# Mutating a minibinder against a resolvase N-terminal domain

The target is the N-terminal domain of a bacterial resolvase.

Target sequence: MFRAGLYARVSTDDQQTMPLQIRALREYTVRRGWMIALQVKEIGSGASERQLREKLLEAARRREIDVVLVWRLDRWGRSVADLLATLQELEHLGVGFVSLTEALDL

Starting binder: SNEFAKDRAAIIIGVIDIAAKAHKEGEDIEPGVPPLKKLSRQYSKESKREIRKYARKEKNKEKVKKAIAEIRKGSPELADVFEKLVTQ

This is the structural model for those sequences.
């Protein structure tokens, strides 16, 4: 059984959508037969750092999760350098990365 | 075989789209030399096959081509790597 780390992020102006994002992620894990090992919720305020995303990266480094799941790729990051660096680290660790909306296009 | 190979294909196309949009919005999309070299080397044969398969679908071909063309305006090196991933 795969151990999923869920990452949800909404803007300060869009906090009401957090429960919807979480529900979609949790329903996806049920459909895939995954367990939820870690769930991280982060509220962005402009240029604020993704400090809580780091909890998922640390869990991956400790071999505590098998896959990271996000709603959209831009929830995980928006700078190309940041996206490539973090995704390359997860690939190196053998941790999957799934974006729900991008996966639906397959 | 890699059980996330299809998801990886979707993610690479997603990164291409994000990079193209970031450049259109005036953002720096340059990833640096070490991350760029790692990008082409890190994918298994199976993952590369899935990336190419996704990019060749009729619904995706022009979208991917346009996005890489936009990226090339901001980072020719990044565009070259993405083009190789989706065609080779």
């Amino acid at each position: 059984m795969f151990r999923a780390g869920l990452y949800a992020r909404v803007s300060t102006d869009d906090q009401q959508t957090m429960p919807l994002q979480i529900r979609a992620l949790r329903e996806y894990t049920v459909r895939r037969g995954w367990m939820i090992a870690l769930q991280v919720k982060e509220i962005g305020s402009g240029a604020s750092e993704r400090q809580l995303r780091e909890k998922l990266l640390e869990a991956a480094r400790r071999r505590e999760i098998d896959v990271v799941l996000v709603w959209r790729l831009d929830r995980w990051g928006r700078s190309v350098a940041d996206l490539l660096a973090t995704l390359q680290e997860l690939e190196h660790l053998g941790v999957g990365f799934v974006s729900l909306t991008e996966a639906l296009d397959l | 075989s890699n059980e996330f190979a299809k998801d990886r294909a979707a993610i690479i196309i997603g990164v291409i789209d994000i990079a193209a949009k970031a450049h259109k919005e005036g953002e720096d999309i340059e990833p640096g030399v070490p991350p760029l070299k790692k990008l082409s080397r890190q994918y298994s044969k199976e993952s590369k096959r899935e990336i190419r398969k996704y990019a060749r679908k009729e619904k995706n071909k022009e979208k991917v081509k346009k996005a890489i063309a936009e990226i090339r305006k901001g980072s020719p090196e990044l565009a070259d790597v993405f083009e190789k991933l989706v065609t080779q």

Every structure here is predicted, and every binding outcome is computed from those structures rather than measured.

## Helix 2 and the N-terminal segment

The first mutant is L39Y/L78V. Binder L39, in helix 2, rests on target L84, while L78, in helix 5, grazes target V80 and L84. Where these mutations are made, predicted affinity slips, and the starting design remains the incumbent. Y39 lies against target L87, Q88 and E91, but binder I29 loses target V80, suggesting that the larger ring shifts the fit.

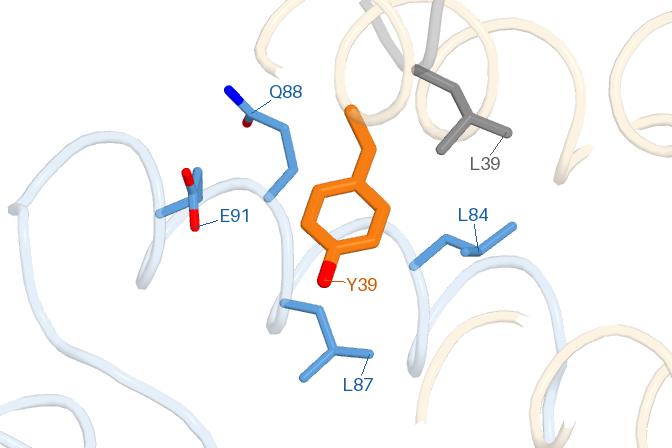
L39Y near target L84, L87, Q88 and E91, with the old side chain gray, the new one orange and target residues blue. Each close-up shows one of several predicted models, with close polar atoms joined by dashes; the text follows the consensus of the predictions, so the two can differ.

E3K/K38E reverses the charges of a loop residue touching target F2 and a helix 2 residue skimming target Q88. This mutant's modelled engagement likely remains steady, and it is not kept. Both contacts persist, so neither seems to depend on charge.

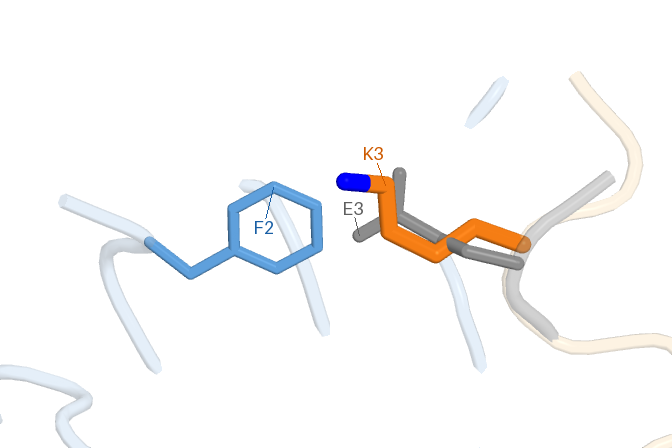
E3K beside target F2.

V15A/L39K changes a helix 1 valine lightly touching target L73, L84 and L87, along with the leucine on target L84. Predicted binding afterward is far weaker, with no reliable placement on the target. Both mutations plausibly leave a hydrophobic patch less well covered.

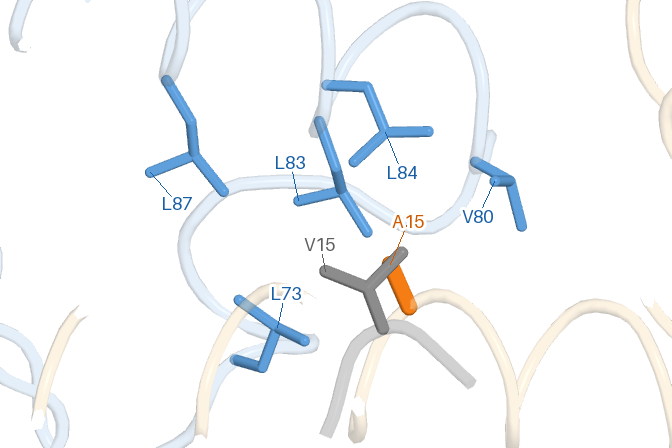
V15A with target L73, V80, L83, L84 and L87.

In D7V/E30I, the helix 1 aspartate lies against target V98, and the helix 2 glutamate brushes target A81. The mutant is predicted to be a much weaker binder than the incumbent. Its position is too uncertain to show which lost acid matters.

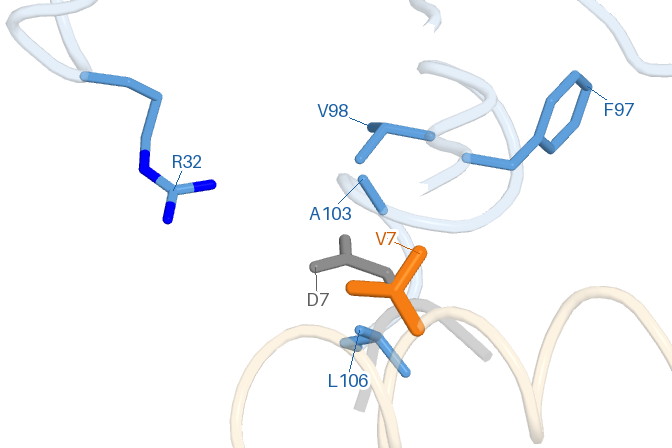
D7V near target R32, F97, V98, A103 and L106.

F4Y/I29H alters two loop residues: F4 nestles among target F2, W34, V67, G96 and V98, and I29 touches target V80. With these mutations, computed affinity falls sharply, and no dependable complex emerges. Each adds polarity at a nonpolar contact, a possible cost at either site.

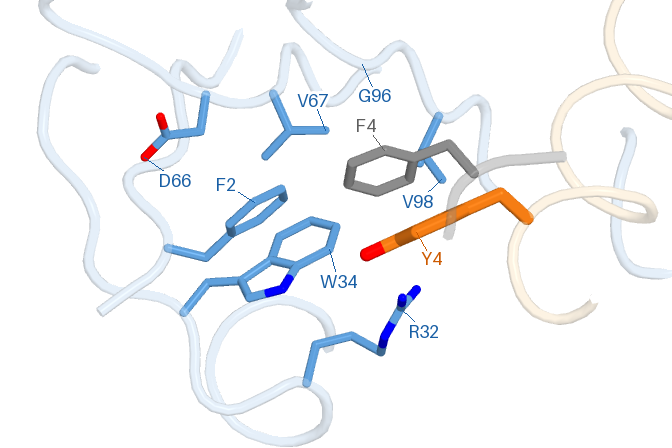
F4Y among target F2, W34, V67, G96 and V98.

F4H/L39V changes the same phenylalanine and the leucine on target L84. Modelled engagement likely fades a great deal. H4 keeps only target F2 and G96, while V39 merely grazes target Q88. Lost hydrophobic packing probably outweighs new hydrogen bonds from binder S44 and S47 to target E91.

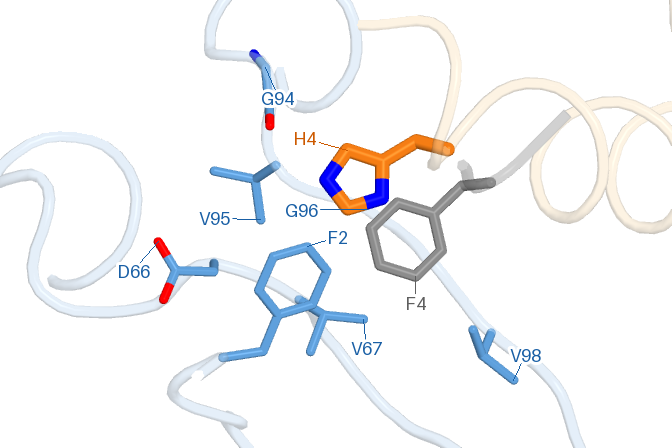
F4H near target F2, V67, G96 and V98.

## Helix 1 and the surrounding charges

D7F/E62K replaces the aspartate on target V98 and a helix 4 glutamate with no lasting target contact. Predicted binding is far weaker, and the binder cannot be placed reliably. Since E62 lies outside the interface, suspicion falls mainly on D7F.

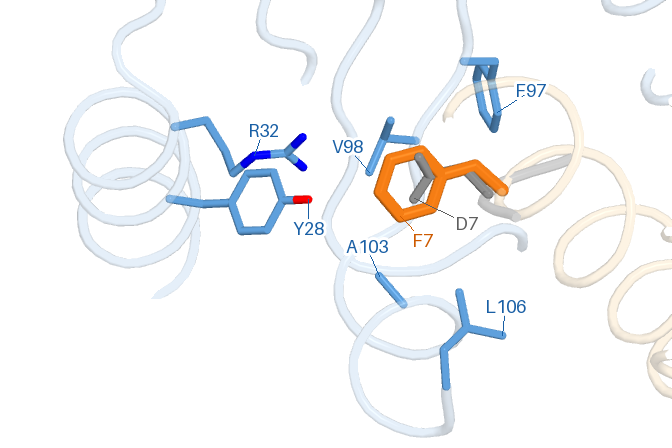
D7F near target Y28, R32, V98 and L106.

E27D/K38F changes a loop residue that brushes target R78 and the lysine skimming target Q88. The mutant is no different from the incumbent in predicted binding and is set aside. D27 has no steady contact, while F38 lies against target Q88 and E91. Binder P35 gains target L84 but loses its backbone hydrogen bond to target Q88, so gains and losses may cancel.

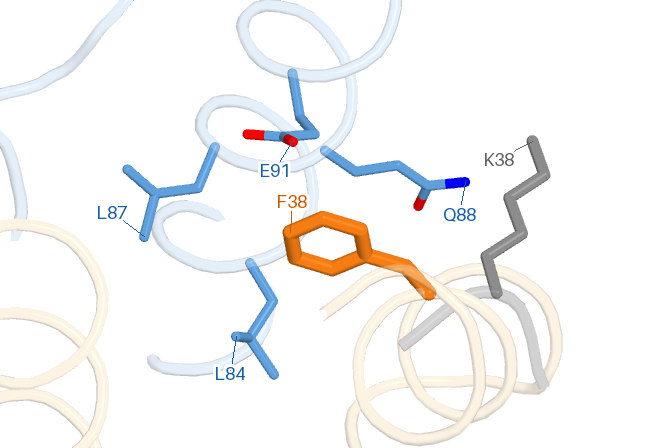
K38F beside target L84, L87, Q88 and E91.

E3D/D7Y alters the residues touching target F2 and V98, respectively. Where this pair is introduced, predicted affinity drops steeply. D3 loses its contact, whereas Y7 hydrogen-bonds to target Y28 and R32 and touches V98, A103 and L106. Farther away, binder I29 and P35 lose their holds on target V80 and Q88. The ring may gain locally while disturbing the overall fit.

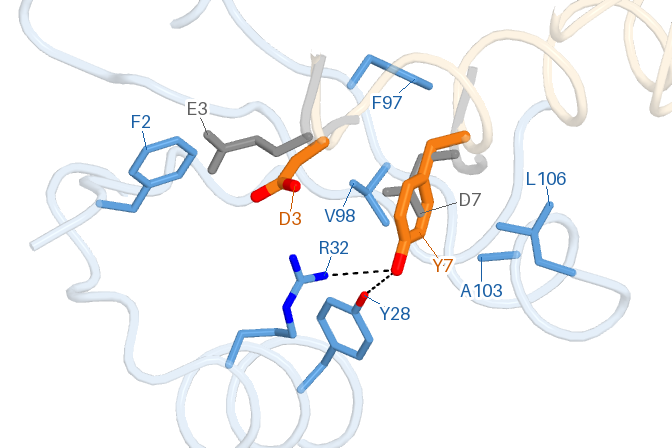
E3D and D7Y with target F2, Y28, R32, V98, A103 and L106.

D7F/R8S replaces the aspartate on target V98 and its helix 1 neighbor, which forms a salt bridge with target E91. Computed engagement likely fades severely, leaving no trustworthy arrangement. Serine cannot replace that bridge, but D7F has already fared badly with R8 intact.

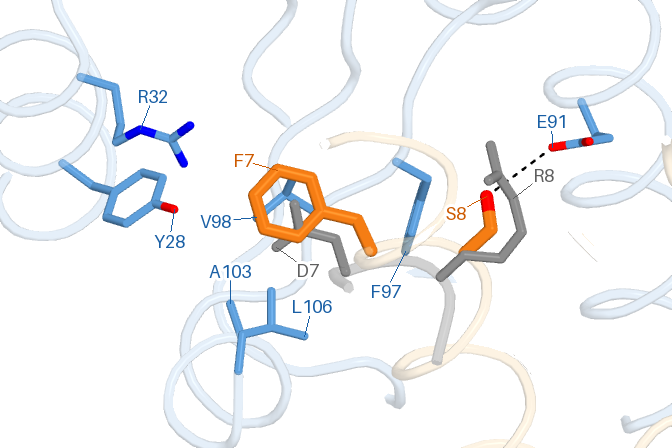
D7F and R8S with target R32, E91, F97 and V98.

E3K/R8Y changes the glutamate on target F2 and the same bridging arginine. Binding is predicted to be far weaker, again without a reliable complex. E3K was tolerated earlier, which implicates R8Y and probably the loss of positive charge opposite target E91.

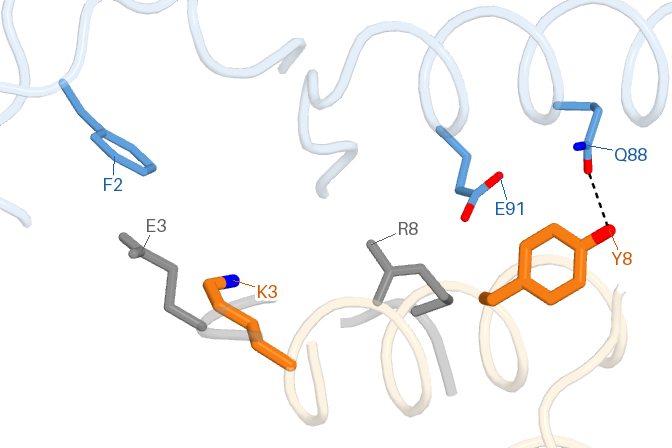
E3K and R8Y with target F2, Q88 and E91.

## Helix 3 and the target's helical face

D28N/Y54L changes a loop aspartate with no steady target contact and a helix 3 tyrosine resting on target L106. The mutant is predicted to be a stronger binder and becomes the incumbent. N28 still makes no lasting contact, and L54 keeps target L106, while binder I18 and K38 settle against target R78 and Q88. Leucine may fit its nonpolar partner better, although neither mutation is tested alone.

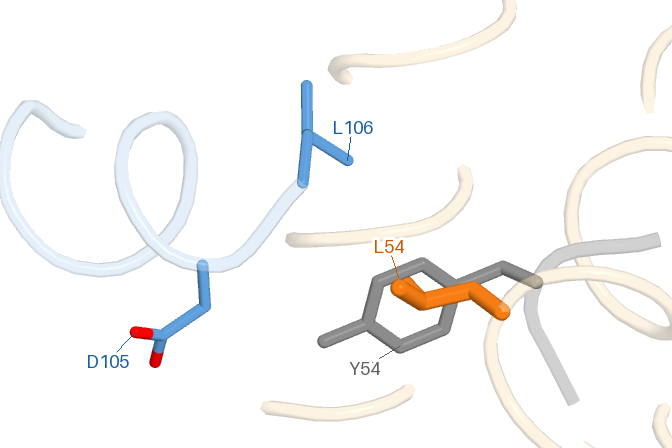
Y54L beside target D105 and L106.

V15K/P31Y replaces the valine near target L73, L84 and L87 and a helix 2 proline lying on target L84. With both made, predicted affinity plunges, and the binder's position becomes uncertain. A charge beside leucines is probably costly, and the tyrosine may crowd the surface.

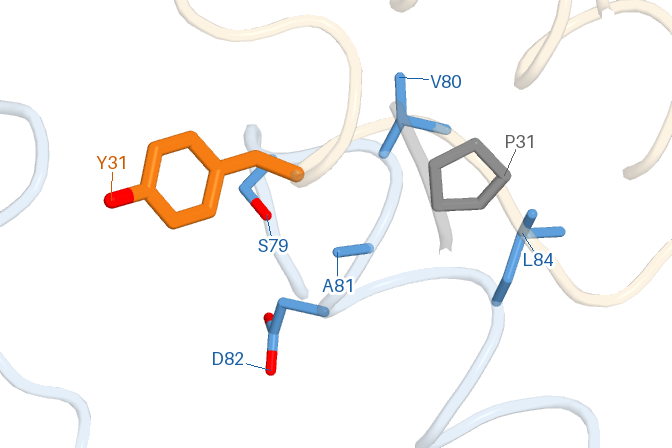
P31Y, laid onto the earlier design's pose, near target S79, V80, A81 and L84.

In G14E/P35A, the helix 1 glycine lightly touches target L73 and E102, and the helix 2 proline hydrogen-bonds through its backbone to target Q88. Modelled engagement likely intensifies, making this the new incumbent. E14 lies against target L73 and E102, despite the latter's like charge, and A35 sits on target L84 and A85. Binder D7 gains a salt bridge to target R32 and V15 reaches target L83, though P31 and L39 leave target L84. Both new residues favor helices more than those they replace, so either may help seat the binder.

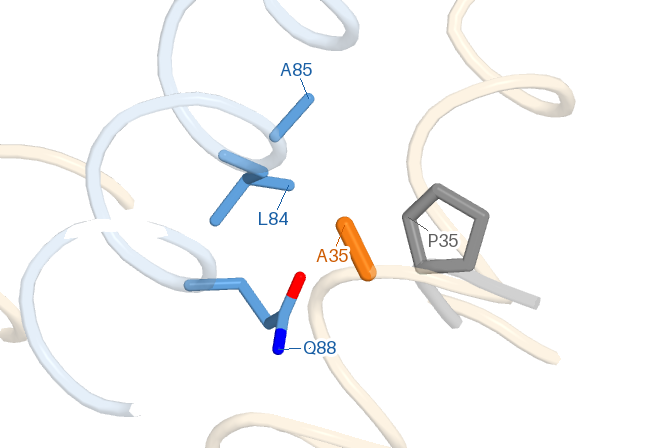
P35A beside target L84, A85 and Q88.

I29L/K38Q alters the residues resting on target V80 and Q88, respectively. Predicted binding is about the same, and the incumbent stays. Both contacts survive, consistent with leucine supplying similar nonpolar bulk and position 38 accepting varied chemistry.

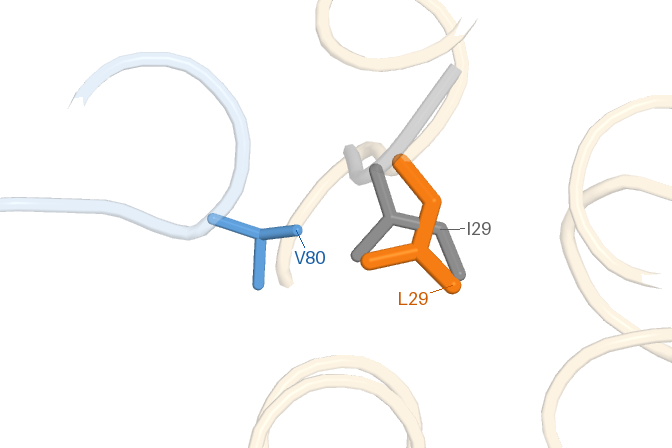
I29L beside target V80.

E14D/Q42M shortens the glutamate against target L73 and E102 and replaces a helix 2 glutamine touching target E91 and H92. The mutant is comparable to the incumbent in computed binding and is not adopted. M42 keeps both partners, while D14 only skims target L73, T101 and A103. Binder D7 loses its bridge to target R32, so neither that bridge nor close packing at 14 appears essential.

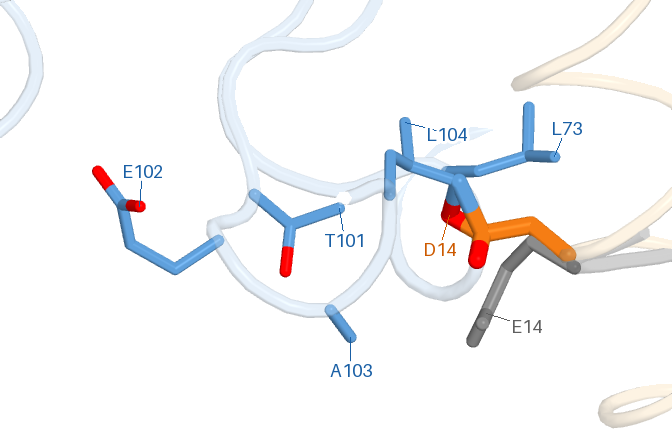
E14D near target L73, T101, E102 and A103.

E14N/L36S changes that glutamate again, along with a helix 2 leucine on target L84. Where these are made, predicted affinity falls sharply. N14 retains only target E102, S36 has no steady contact, and binder F4 loses target V98. Since the similarly sized aspartate was tolerated at 14, losing the leucine is the likelier cause.

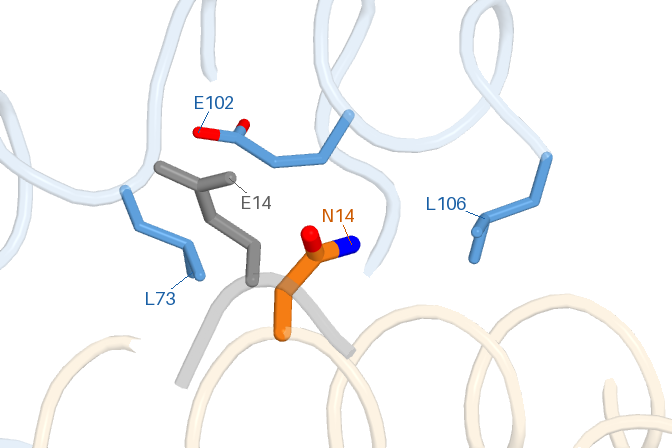
E14N near target L73, E102 and L106.

A35F/K59R replaces the alanine on target L84 and A85 and a helix 4 lysine that hydrogen-bonds to the backbone of target D105. Modelled engagement likely fades greatly. R59 keeps the bond and F35 adds target Q88, but binder D7, V15 and E27 lose target R32, L83 and S79, respectively. The rigid ring may wedge the helices apart.

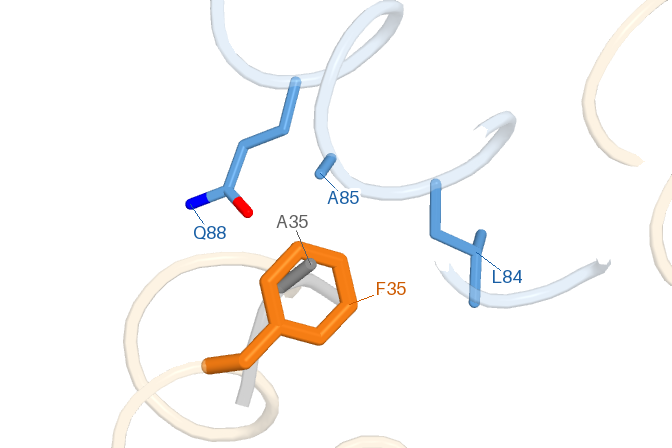
A35F near target L84, A85 and Q88, with the old binder laid onto the new pose.

A35E/Q42L changes the same alanine and the glutamine against target E91 and H92. Predicted binding is essentially unchanged, so the incumbent stands. Both new residues keep their predecessors' partners. Position 35 thus accepts more than alanine, perhaps because flexible glutamate can turn its charge toward solvent.

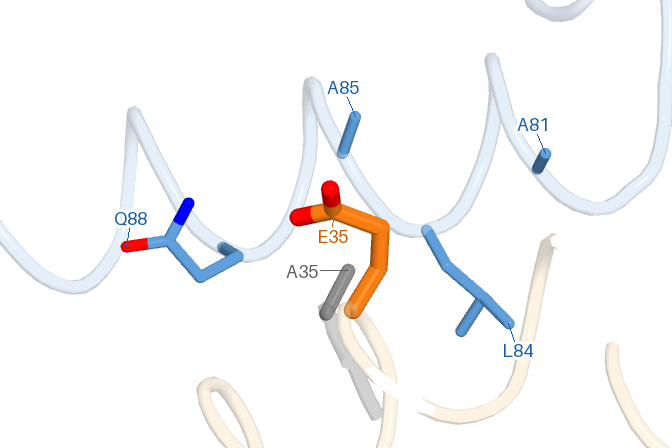
A35E near target A81, L84, A85 and Q88.

## The interface as a whole

The best design carries G14E/D28N/P35A/Y54L. It has a confidently modelled interface and is predicted to bind far better than the starting design.

Final binder: SNEFAKDRAAIIIEVIDIAAKAHKEGENIEPGVPALKKLSRQYSKESKREIRKLARKEKNKEKVKKAIAEIRKGSPELADVFEKLVTQ

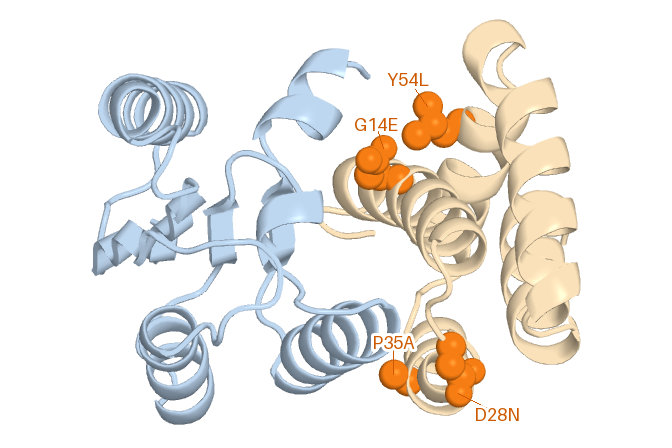
The final complex, with the target pale blue, the binder pale orange and side chains that differ from the start as orange spheres.

The predictions favor a hydrophobic core to the interface, although paired mutations leave individual contributions uncertain. Binder F4 fills the site formed by target F2, W34, V67, G96 and V98. Binder I11, V15, I18, L36 and L39 cover the patch around target L73, L83, L84 and L87. Isoleucine or leucine at 29 suits target V80, and leucine at 54 suits target L106.

Around this core, the predictions favor binder D7 near target R32 and binder R8 opposite target E91. The best design has glutamate at 14, with aspartate tolerated, and alanine at 35, with glutamate tolerated. Positions 38 and 42 accept varied side chains, with no predicted gain.

The changes to avoid, on these predictions, are more polar residues at 4, 15, 29 or 36, shrinking V15, replacing R8 or L39, hydrophobic or aromatic residues at 7, and bulky rings at 31 or 35.